# Reading an antibody interface with a PqqD family protein, edit by edit

The starting design is an antibody Fv that sits across the strands and loops of a PqqD family protein from Actinomycetota. Every structure and binding effect described here is computed, and none of these antibodies has been made or assayed.

Target sequence: MRASSAYEIKHVRGGVAPALLADPSRVDQVEVLELESGEVVLLWDLGAADARRVVRALREELLTLEAEQFIARCRALDAQLAGGAGGLR

Starting design: VH: QVQLVQSGAEVKKPGASVKVSCKASGYTFTKYFIHWVRQAPGQGLEWMGRISPNTGSTKYAPRLQDRVTMTRDTSTSTVYMELSSLRSEDTAVYYCARFSSVSDSYWGQGTTVTVSS VL: DVVMTQSPLSLPVTLGQPASISCKSSQSLLRFNGKNDLNWFQQRPGQSPRRLIYWASNRASGVPDRFSGSGSGTDFTLKISRVEAEDVGVYYCMQGDFWPPTFGQGTRLEIK

This is the structural model for those sequences.
Amino acid sequence: MRASSAYEIKHVRGGVAPALLADPSRVDQVEVLELESGEVVLLWDLGAADARRVVRALREELLTLEAEQFIARCRALDAQLAGGAGGLR
Amino acid sequence: QVQLVQSGAEVKKPGASVKVSCKASGYTFTKYFIHWVRQAPGQGLEWMGRISPNTGSTKYAPRLQDRVTMTRDTSTSTVYMELSSLRSEDTAVYYCARFSSVSDSYWGQGTTVTVSS
Amino acid sequence: DVVMTQSPLSLPVTLGQPASISCKSSQSLLRFNGKNDLNWFQQRPGQSPRRLIYWASNRASGVPDRFSGSGSGTDFTLKISRVEAEDVGVYYCMQGDFWPPTFGQGTRLEIK
């Protein structure tokens, strides 16, 4: 199954300004949604610039990966963020 | 099957605090956000915030951020919303709800909080 | 905050006739490669709200097919093809694309 048939990336913006013009302290939310269940399976609070980079990368992968590959990469990123090893916040 | 059952009505004086509970059943408690939404008499819905029962992580509406606290107890599958420094304009029905961008919505029965001097 | 503006605020409808409710956002909800997180809720008299529509046009489970949602960007519409007595209540749109989530002010549907 293609990842885009099983998952969706939701970017909740912390304000109306474009990410490049946003206050550096703006925190956005990035959610990974499982479409069949309606569950939010992963959530990250990220600065606006980091959120933009993550959302862009994951949306490209939604179009190119299979569902199992995509969620495995998302869980790996989540582990990096939880452990602090990834350098994102 | 999915149920959200809230605590009973409260009457409070200005300056007090109120803590409303919401007990979840019929699903895996830790897998879904719980939102809080209030409705003043004769008025519309206002989103107050949400909590992840899995992590305890919270996000609050900016207007209420300084006065609202949400917590959870995974052993009882219960979330709590506490609103401090109450004012008469905080008189409302307070709802807990489970929803995401794509899930079905489930709502508690509502808890009436009346703030009067 | 993103302001959601509904019209009309009061909608008297003859039983069996169609109804249409407009919701406009102060910012475009449309995203490149994204979906509009635009929701419609129904609140019957004395009851808790329930979601009718998510992602602007998807019916929630158990919602009759006489309800439909449409629109994108800033302009959204909820339609009821034939109003029934049980449809009396207040209808709210809500956006989830911008922090914080915000509701429209509500549209009261009544049978005239």

Numbering runs sequentially along each chain rather than by an antibody scheme, and binder residues are labelled heavy or light.

The heavy chain gathers around the target's loop from Gly38 to Val40 and reaches the strand residues Gln29 and Leu43. The light chain lies along the target's stretch from Glu8 to Val16, which includes the positively charged Lys10 and Arg13. Each step edits the baseline, the best design so far, and is compared with it.

## Step 1: light R31K, D97E and F98W

Predicted affinity falls with light R31K, D97E and F98W. In the baseline, light Arg31 sits near the like charge of target Arg13, light Asp97 hydrogen-bonds to that arginine through its backbone, and light Phe98 rests against target Arg13 and Val16. Each swap keeps its chemical class, yet the variant has no reliable pose, and no single edit can be blamed. The baseline stays.

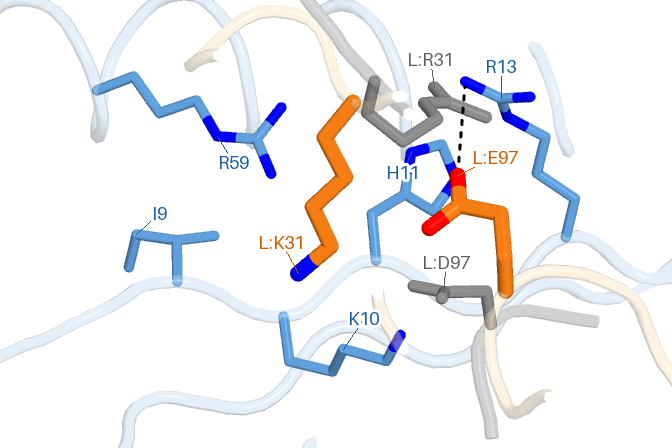
Light D97E and R31K near target Lys10, His11, Arg13 and Arg59, with old side chains gray, new ones orange and target residues blue. In every panel, a dashed line is a polar contact in that particular model; the description keeps to bonds found in a majority of the models.

## Step 2: heavy K31Y, F33V and S103T

Heavy K31Y, F33V and S103T make a far poorer predicted binder and are dropped. Beforehand, heavy Lys31 touches target Glu39, heavy Phe33 covers target Val40 and Leu43, and heavy Ser103 meets target Gly38. The variant cannot be placed with confidence. Valine may leave the hydrophobic pair underpacked, though the other edits could matter as much.

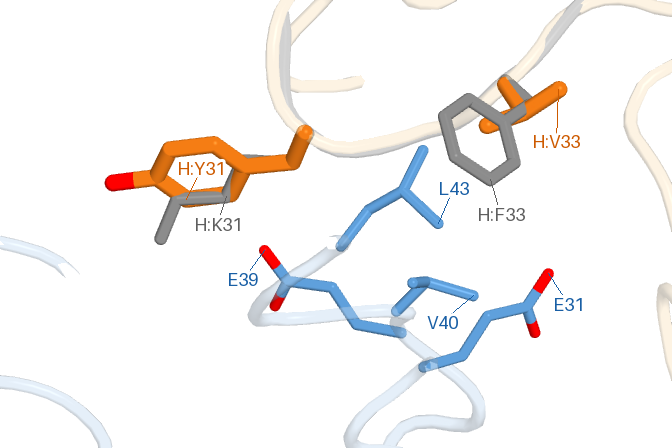
Heavy K31Y and F33V overlaid on the baseline pose, with target Glu31, Glu39, Val40 and Leu43.

## Step 3: heavy S100D

Heavy S100D is predicted to be very harmful. The serine hydrogen-bonds to the backbone of target Gly38, while the aspartate version finds no dependable pose. Aspartate normally cannot donate a hydrogen bond as a hydroxyl can, and its charge is probably unwelcome near target Glu39. Serine stays.

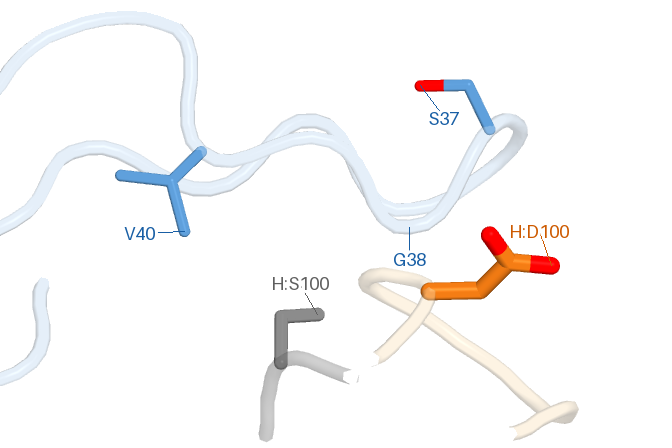
Heavy S100D overlaid on the baseline pose, with target Ser37, Gly38 and Val40.

## Step 4: heavy S103G

With heavy S103G, the design is much less likely to bind, by the model. The serine lies against target Gly38, and without it the binding geometry is uncertain. Glycine removes the side chain and may also loosen CDR-H3, so the loop could pay more to hold its shape. The edit is discarded.

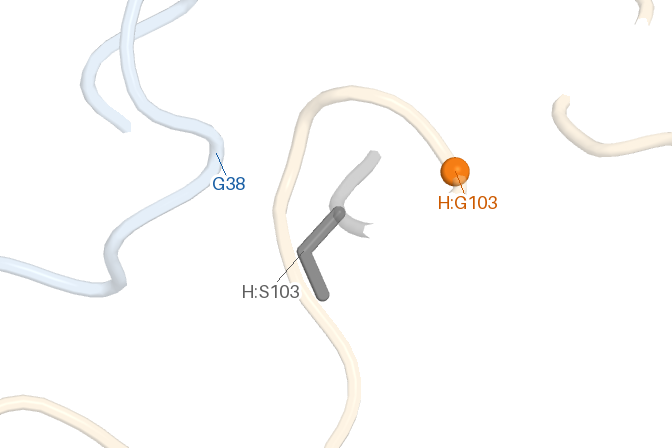
Heavy S103G overlaid on the baseline pose, beside target Gly38.

## Step 5: heavy R50L with light Q27V and F98L

Combining heavy R50L with light Q27V and F98L is expected to reduce affinity sharply. Heavy Arg50 donates a hydrogen bond to target Gln29, which a leucine side chain cannot do. Light Gln27 and Phe98 both lean on target Val16, and smaller replacements may fall short of it. No trustworthy pose emerges to separate these possibilities, and the baseline holds.

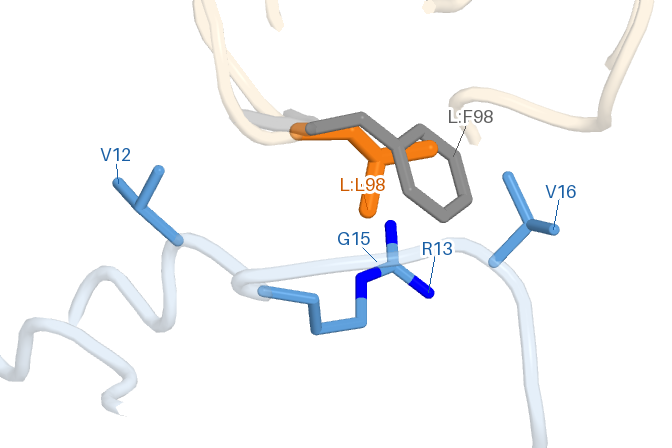
Light F98L overlaid on the baseline pose, with target Val12, Arg13, Gly15 and Val16.

## Step 6: light Q27K

Predicted affinity falls steeply with light Q27K alone. The neutral glutamine contacts target Val16, whereas the lysine variant has no clear placement. Extra positive charge may suit this region poorly, since light Arg31 is already close to target Arg13. Glutamine is retained.

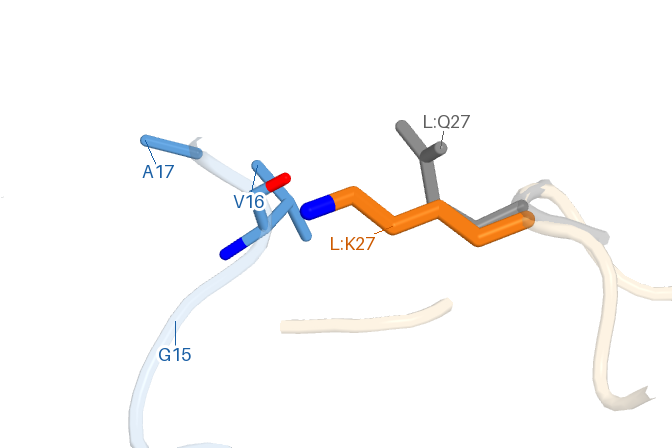
Light Q27K overlaid on the baseline pose, with target Gly15, Val16 and Ala17.

## Step 7: light D37W

Light D37W gives a much poorer predicted binder and is set aside. The aspartate sits against target Lys10 and forms a salt bridge with it. Tryptophan removes the complementary charge and adds a bulky ring, either of which could explain why no convincing complex is modelled.

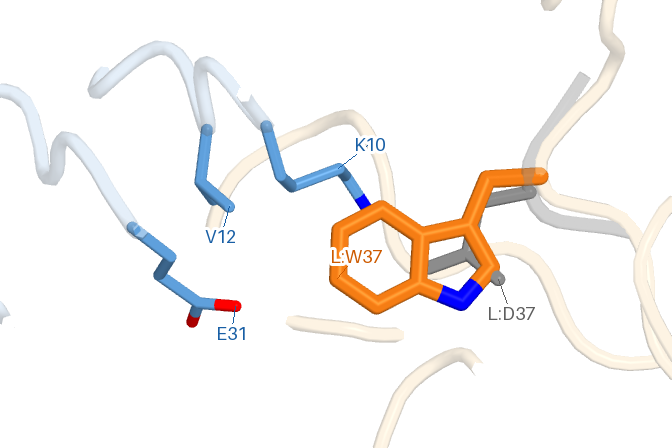
Light D37W overlaid on the baseline pose, with target Lys10, Val12 and Glu31.

## Step 8: heavy V102S

Heavy V102S is expected to reduce affinity greatly. Valine presses against target Gly38, where the absence of a side chain leaves the backbone accessible. A small, polar serine probably covers that surface less well, although the variant's pose is too uncertain to show it. Valine remains.

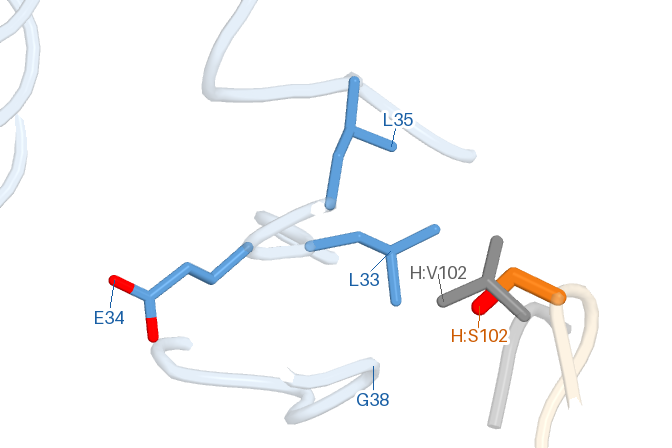
Heavy V102S overlaid on the baseline pose, with target Leu33, Glu34, Leu35 and Gly38.

## Step 9: light D97N

Light D97N is predicted to be strongly harmful and is not kept. The aspartate's hydrogen bonds to target Arg13 use its backbone, which asparagine shares, so those contacts do not explain the loss of a reliable pose. The negative charge may help offset the nearby arginines.

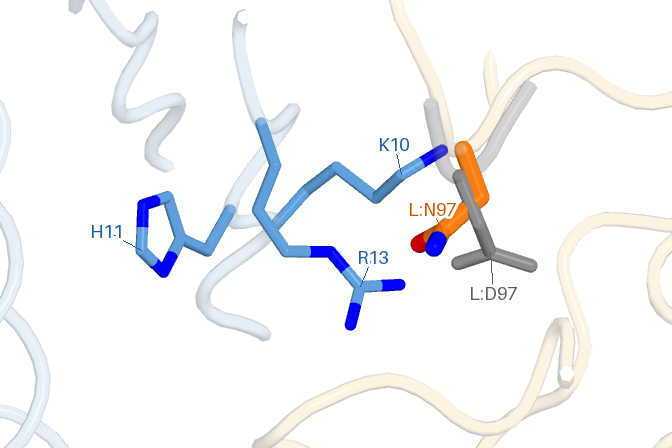
Light D97N overlaid on the baseline pose, with target Lys10, His11 and Arg13.

## Step 10: light D97Q

By the model, light D97Q leaves the antibody far less likely to bind. The backbone pairing with target Arg13 gives way to an unresolved arrangement. Both neutral amides fare badly here, suggesting that aspartate contributes through charge or by shaping CDR-L3. The baseline is unchanged.

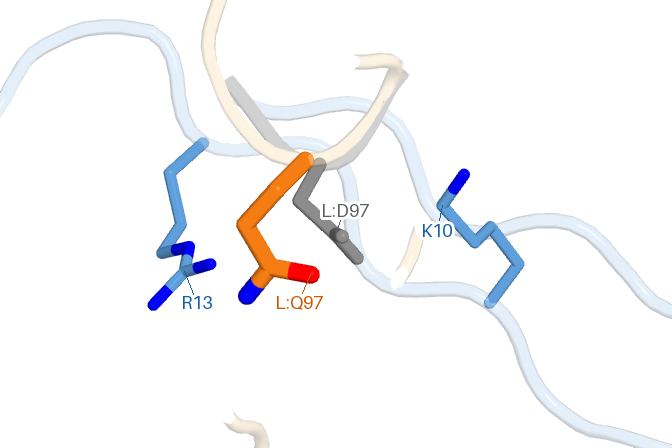
Light D97Q overlaid on the baseline pose, with target Lys10 and Arg13.

## Step 11: light Q27I, D97E and F98E

A large fall in predicted affinity follows light Q27I, D97E and F98E, so none is kept. The original residues hold target Arg13 and Val16, and their replacements yield no credible pose. Negative charge alone seems insufficient: aspartate's length, the aromatic ring or the glutamine may also matter.

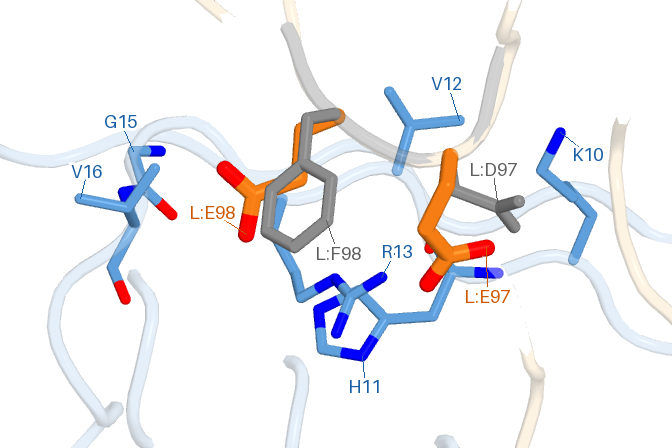
Light D97E and F98E overlaid on the baseline pose, with target Lys10, Val12, Arg13 and Val16.

## Step 12: heavy S52F

Predicted affinity rises sharply with heavy S52F. The serine makes no consistent target contact, but phenylalanine reaches target Val40 and Leu43, the pair that heavy Phe33 also covers. Heavy Val102 gains contact with target Leu35 as well. Fuller burial of nonpolar surface is the likely benefit, and this variant becomes the baseline.

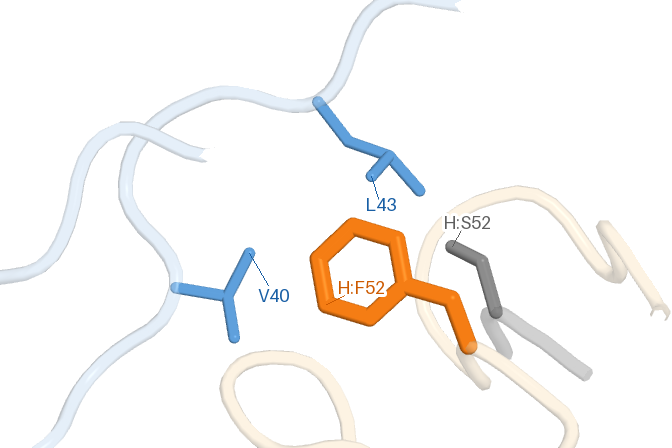
Heavy S52F beside target Val40 and Leu43.

## Step 13: light W99S

Light W99S is predicted to be helpful and is carried forward. Tryptophan's contact with target Gly14 disappears, while serine preserves the backbone-to-backbone hydrogen bond with target Arg13. The contacts alone do not explain the gain; perhaps a smaller residue lets the two loops settle together more easily.

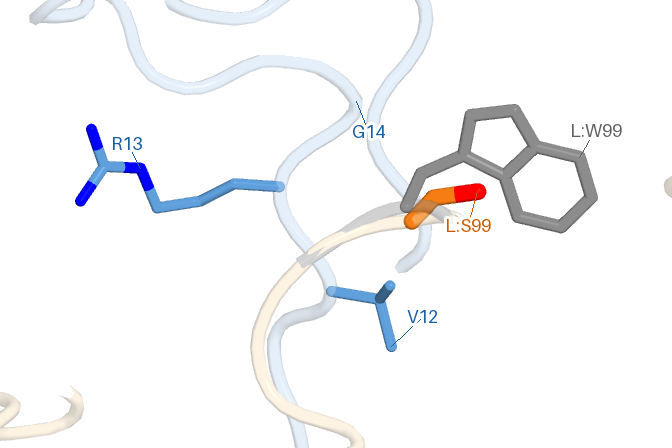
Light W99S beside target Val12, Arg13 and Gly14.

## Step 14: heavy S101Q, V102Y and S103T

Together, heavy S101Q, V102Y and S103T make a poorer predicted binder. Where the serines only graze the target, heavy Gln101 now meets target Lys10 and heavy Thr103 meets target Gly38. Heavy Tyr102 trades valine's contact with target Leu35 for target Leu33 and Gly38, hydrogen-bonding to the glycine's backbone. Light Gln27 also gains a hydrogen bond to the backbone of target Val16.

These added contacts do not account for the decline, which might reflect crowding in CDR-H3 or the lost leucine contact. The baseline stands.

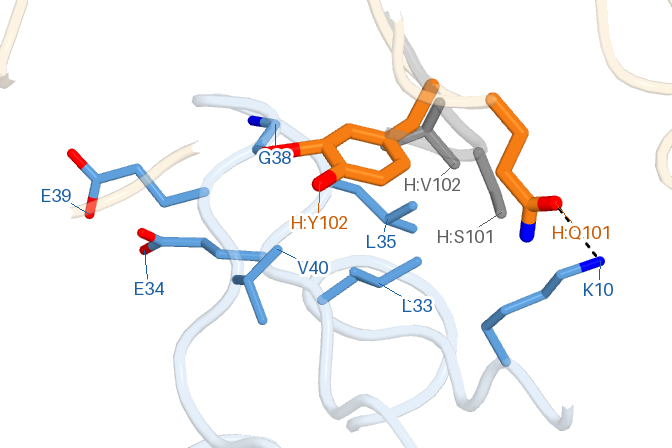
Heavy V102Y and S101Q among target Lys10, Leu33, Leu35 and Gly38.

## Step 15: heavy S57N and S100D with light S99G

Heavy S57N and S100D with light S99G are expected to reduce affinity severely, and the set is dropped. In the baseline, heavy Ser57 skims target Leu43 and Asp45, heavy Ser100 bonds to the backbone of target Gly38, and light Ser99 pairs backbones with target Arg13. The variant has no well-defined pose. Heavy S100D is a plausible cause given step 3, but the other edits are not tried alone.

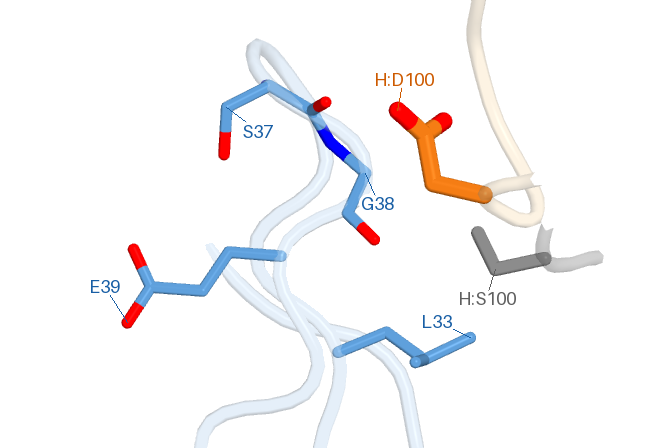
Heavy S100D overlaid on the baseline pose, with target Leu33, Ser37, Gly38 and Glu39.

## Step 16: light G96T, F98Y and P101F

Light G96T, F98Y and P101F are expected to enhance affinity, and all three join the baseline. Light Thr96 keeps glycine's backbone hydrogen bond to target Lys10 and adds another through its side chain. Light Tyr98 covers target Arg13, Gly15 and Val16, just as phenylalanine does. Light Phe101 reaches target Val12, whereas proline has no lasting contact.

Elsewhere, heavy Arg50 gains a salt bridge with target Glu31, heavy Lys59 hydrogen-bonds to the backbone of target Val27, and light Phe32 meets target Arg59. The whole Fv may be seated more snugly, though no single edit can take the credit.

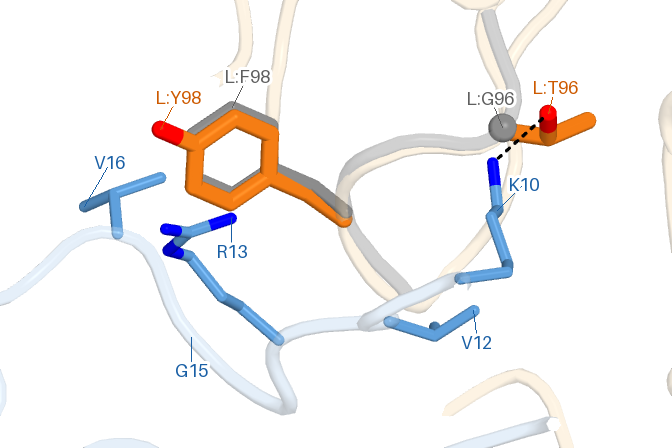
Light F98Y and G96T with target Lys10, Val12, Arg13, Gly15 and Val16.

## The resulting design

The best design in the series carries heavy S52F and light G96T, F98Y, W99S and P101F. It is a far better predicted binder than the start, with a confidently modelled interface.

Final design: VH: QVQLVQSGAEVKKPGASVKVSCKASGYTFTKYFIHWVRQAPGQGLEWMGRIFPNTGSTKYAPRLQDRVTMTRDTSTSTVYMELSSLRSEDTAVYYCARFSSVSDSYWGQGTTVTVSS VL: DVVMTQSPLSLPVTLGQPASISCKSSQSLLRFNGKNDLNWFQQRPGQSPRRLIYWASNRASGVPDRFSGSGSGTDFTLKISRVEAEDVGVYYCMQTDYSPFTFGQGTRLEIK

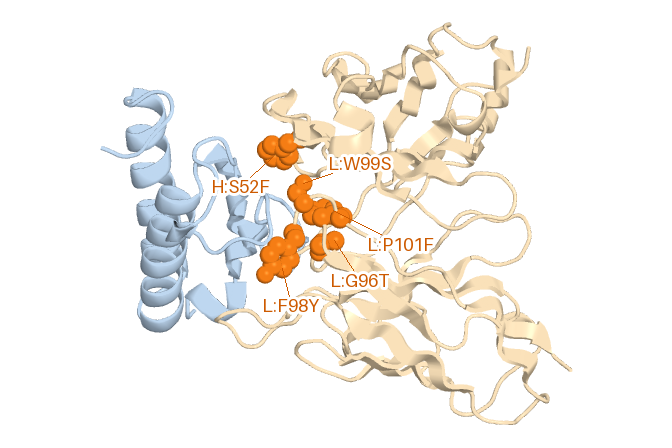
The whole final complex, with the target pale blue, the binder pale orange and side chains that differ from the start as orange spheres.

## What this target wants from a binder

The predictions favor aromatic cover over target Val40 and Leu43, supplied by heavy Phe33 and Phe52, with the clearest evidence for the latter. Around target Gly38 and Leu35, they favor a compact CDR-H3: heavy Ser100 for its hydrogen bond, heavy Val102 for nonpolar contact and heavy Ser103 alongside. Heavy Arg50 provides a polar partner for target Gln29 and Glu31.

On the light chain, the preferred design meets target Lys10 with the charge of light Asp37 and the hydroxyl of light Thr96. Light Asp97 and a small light Ser99 pair with the backbone of target Arg13. Light Gln27 and Tyr98 cover target Val16, and light Phe101 covers target Val12. Support for light Thr96, Tyr98 and Phe101 comes only as a group.

The predictions argue against aspartate at heavy 100, lysine at light 27, tryptophan at light 37 and neutral amides at light 97. They also disfavor trimming heavy 102 or 103, or enlarging heavy 101 to 103 together, even though the enlargement adds contacts.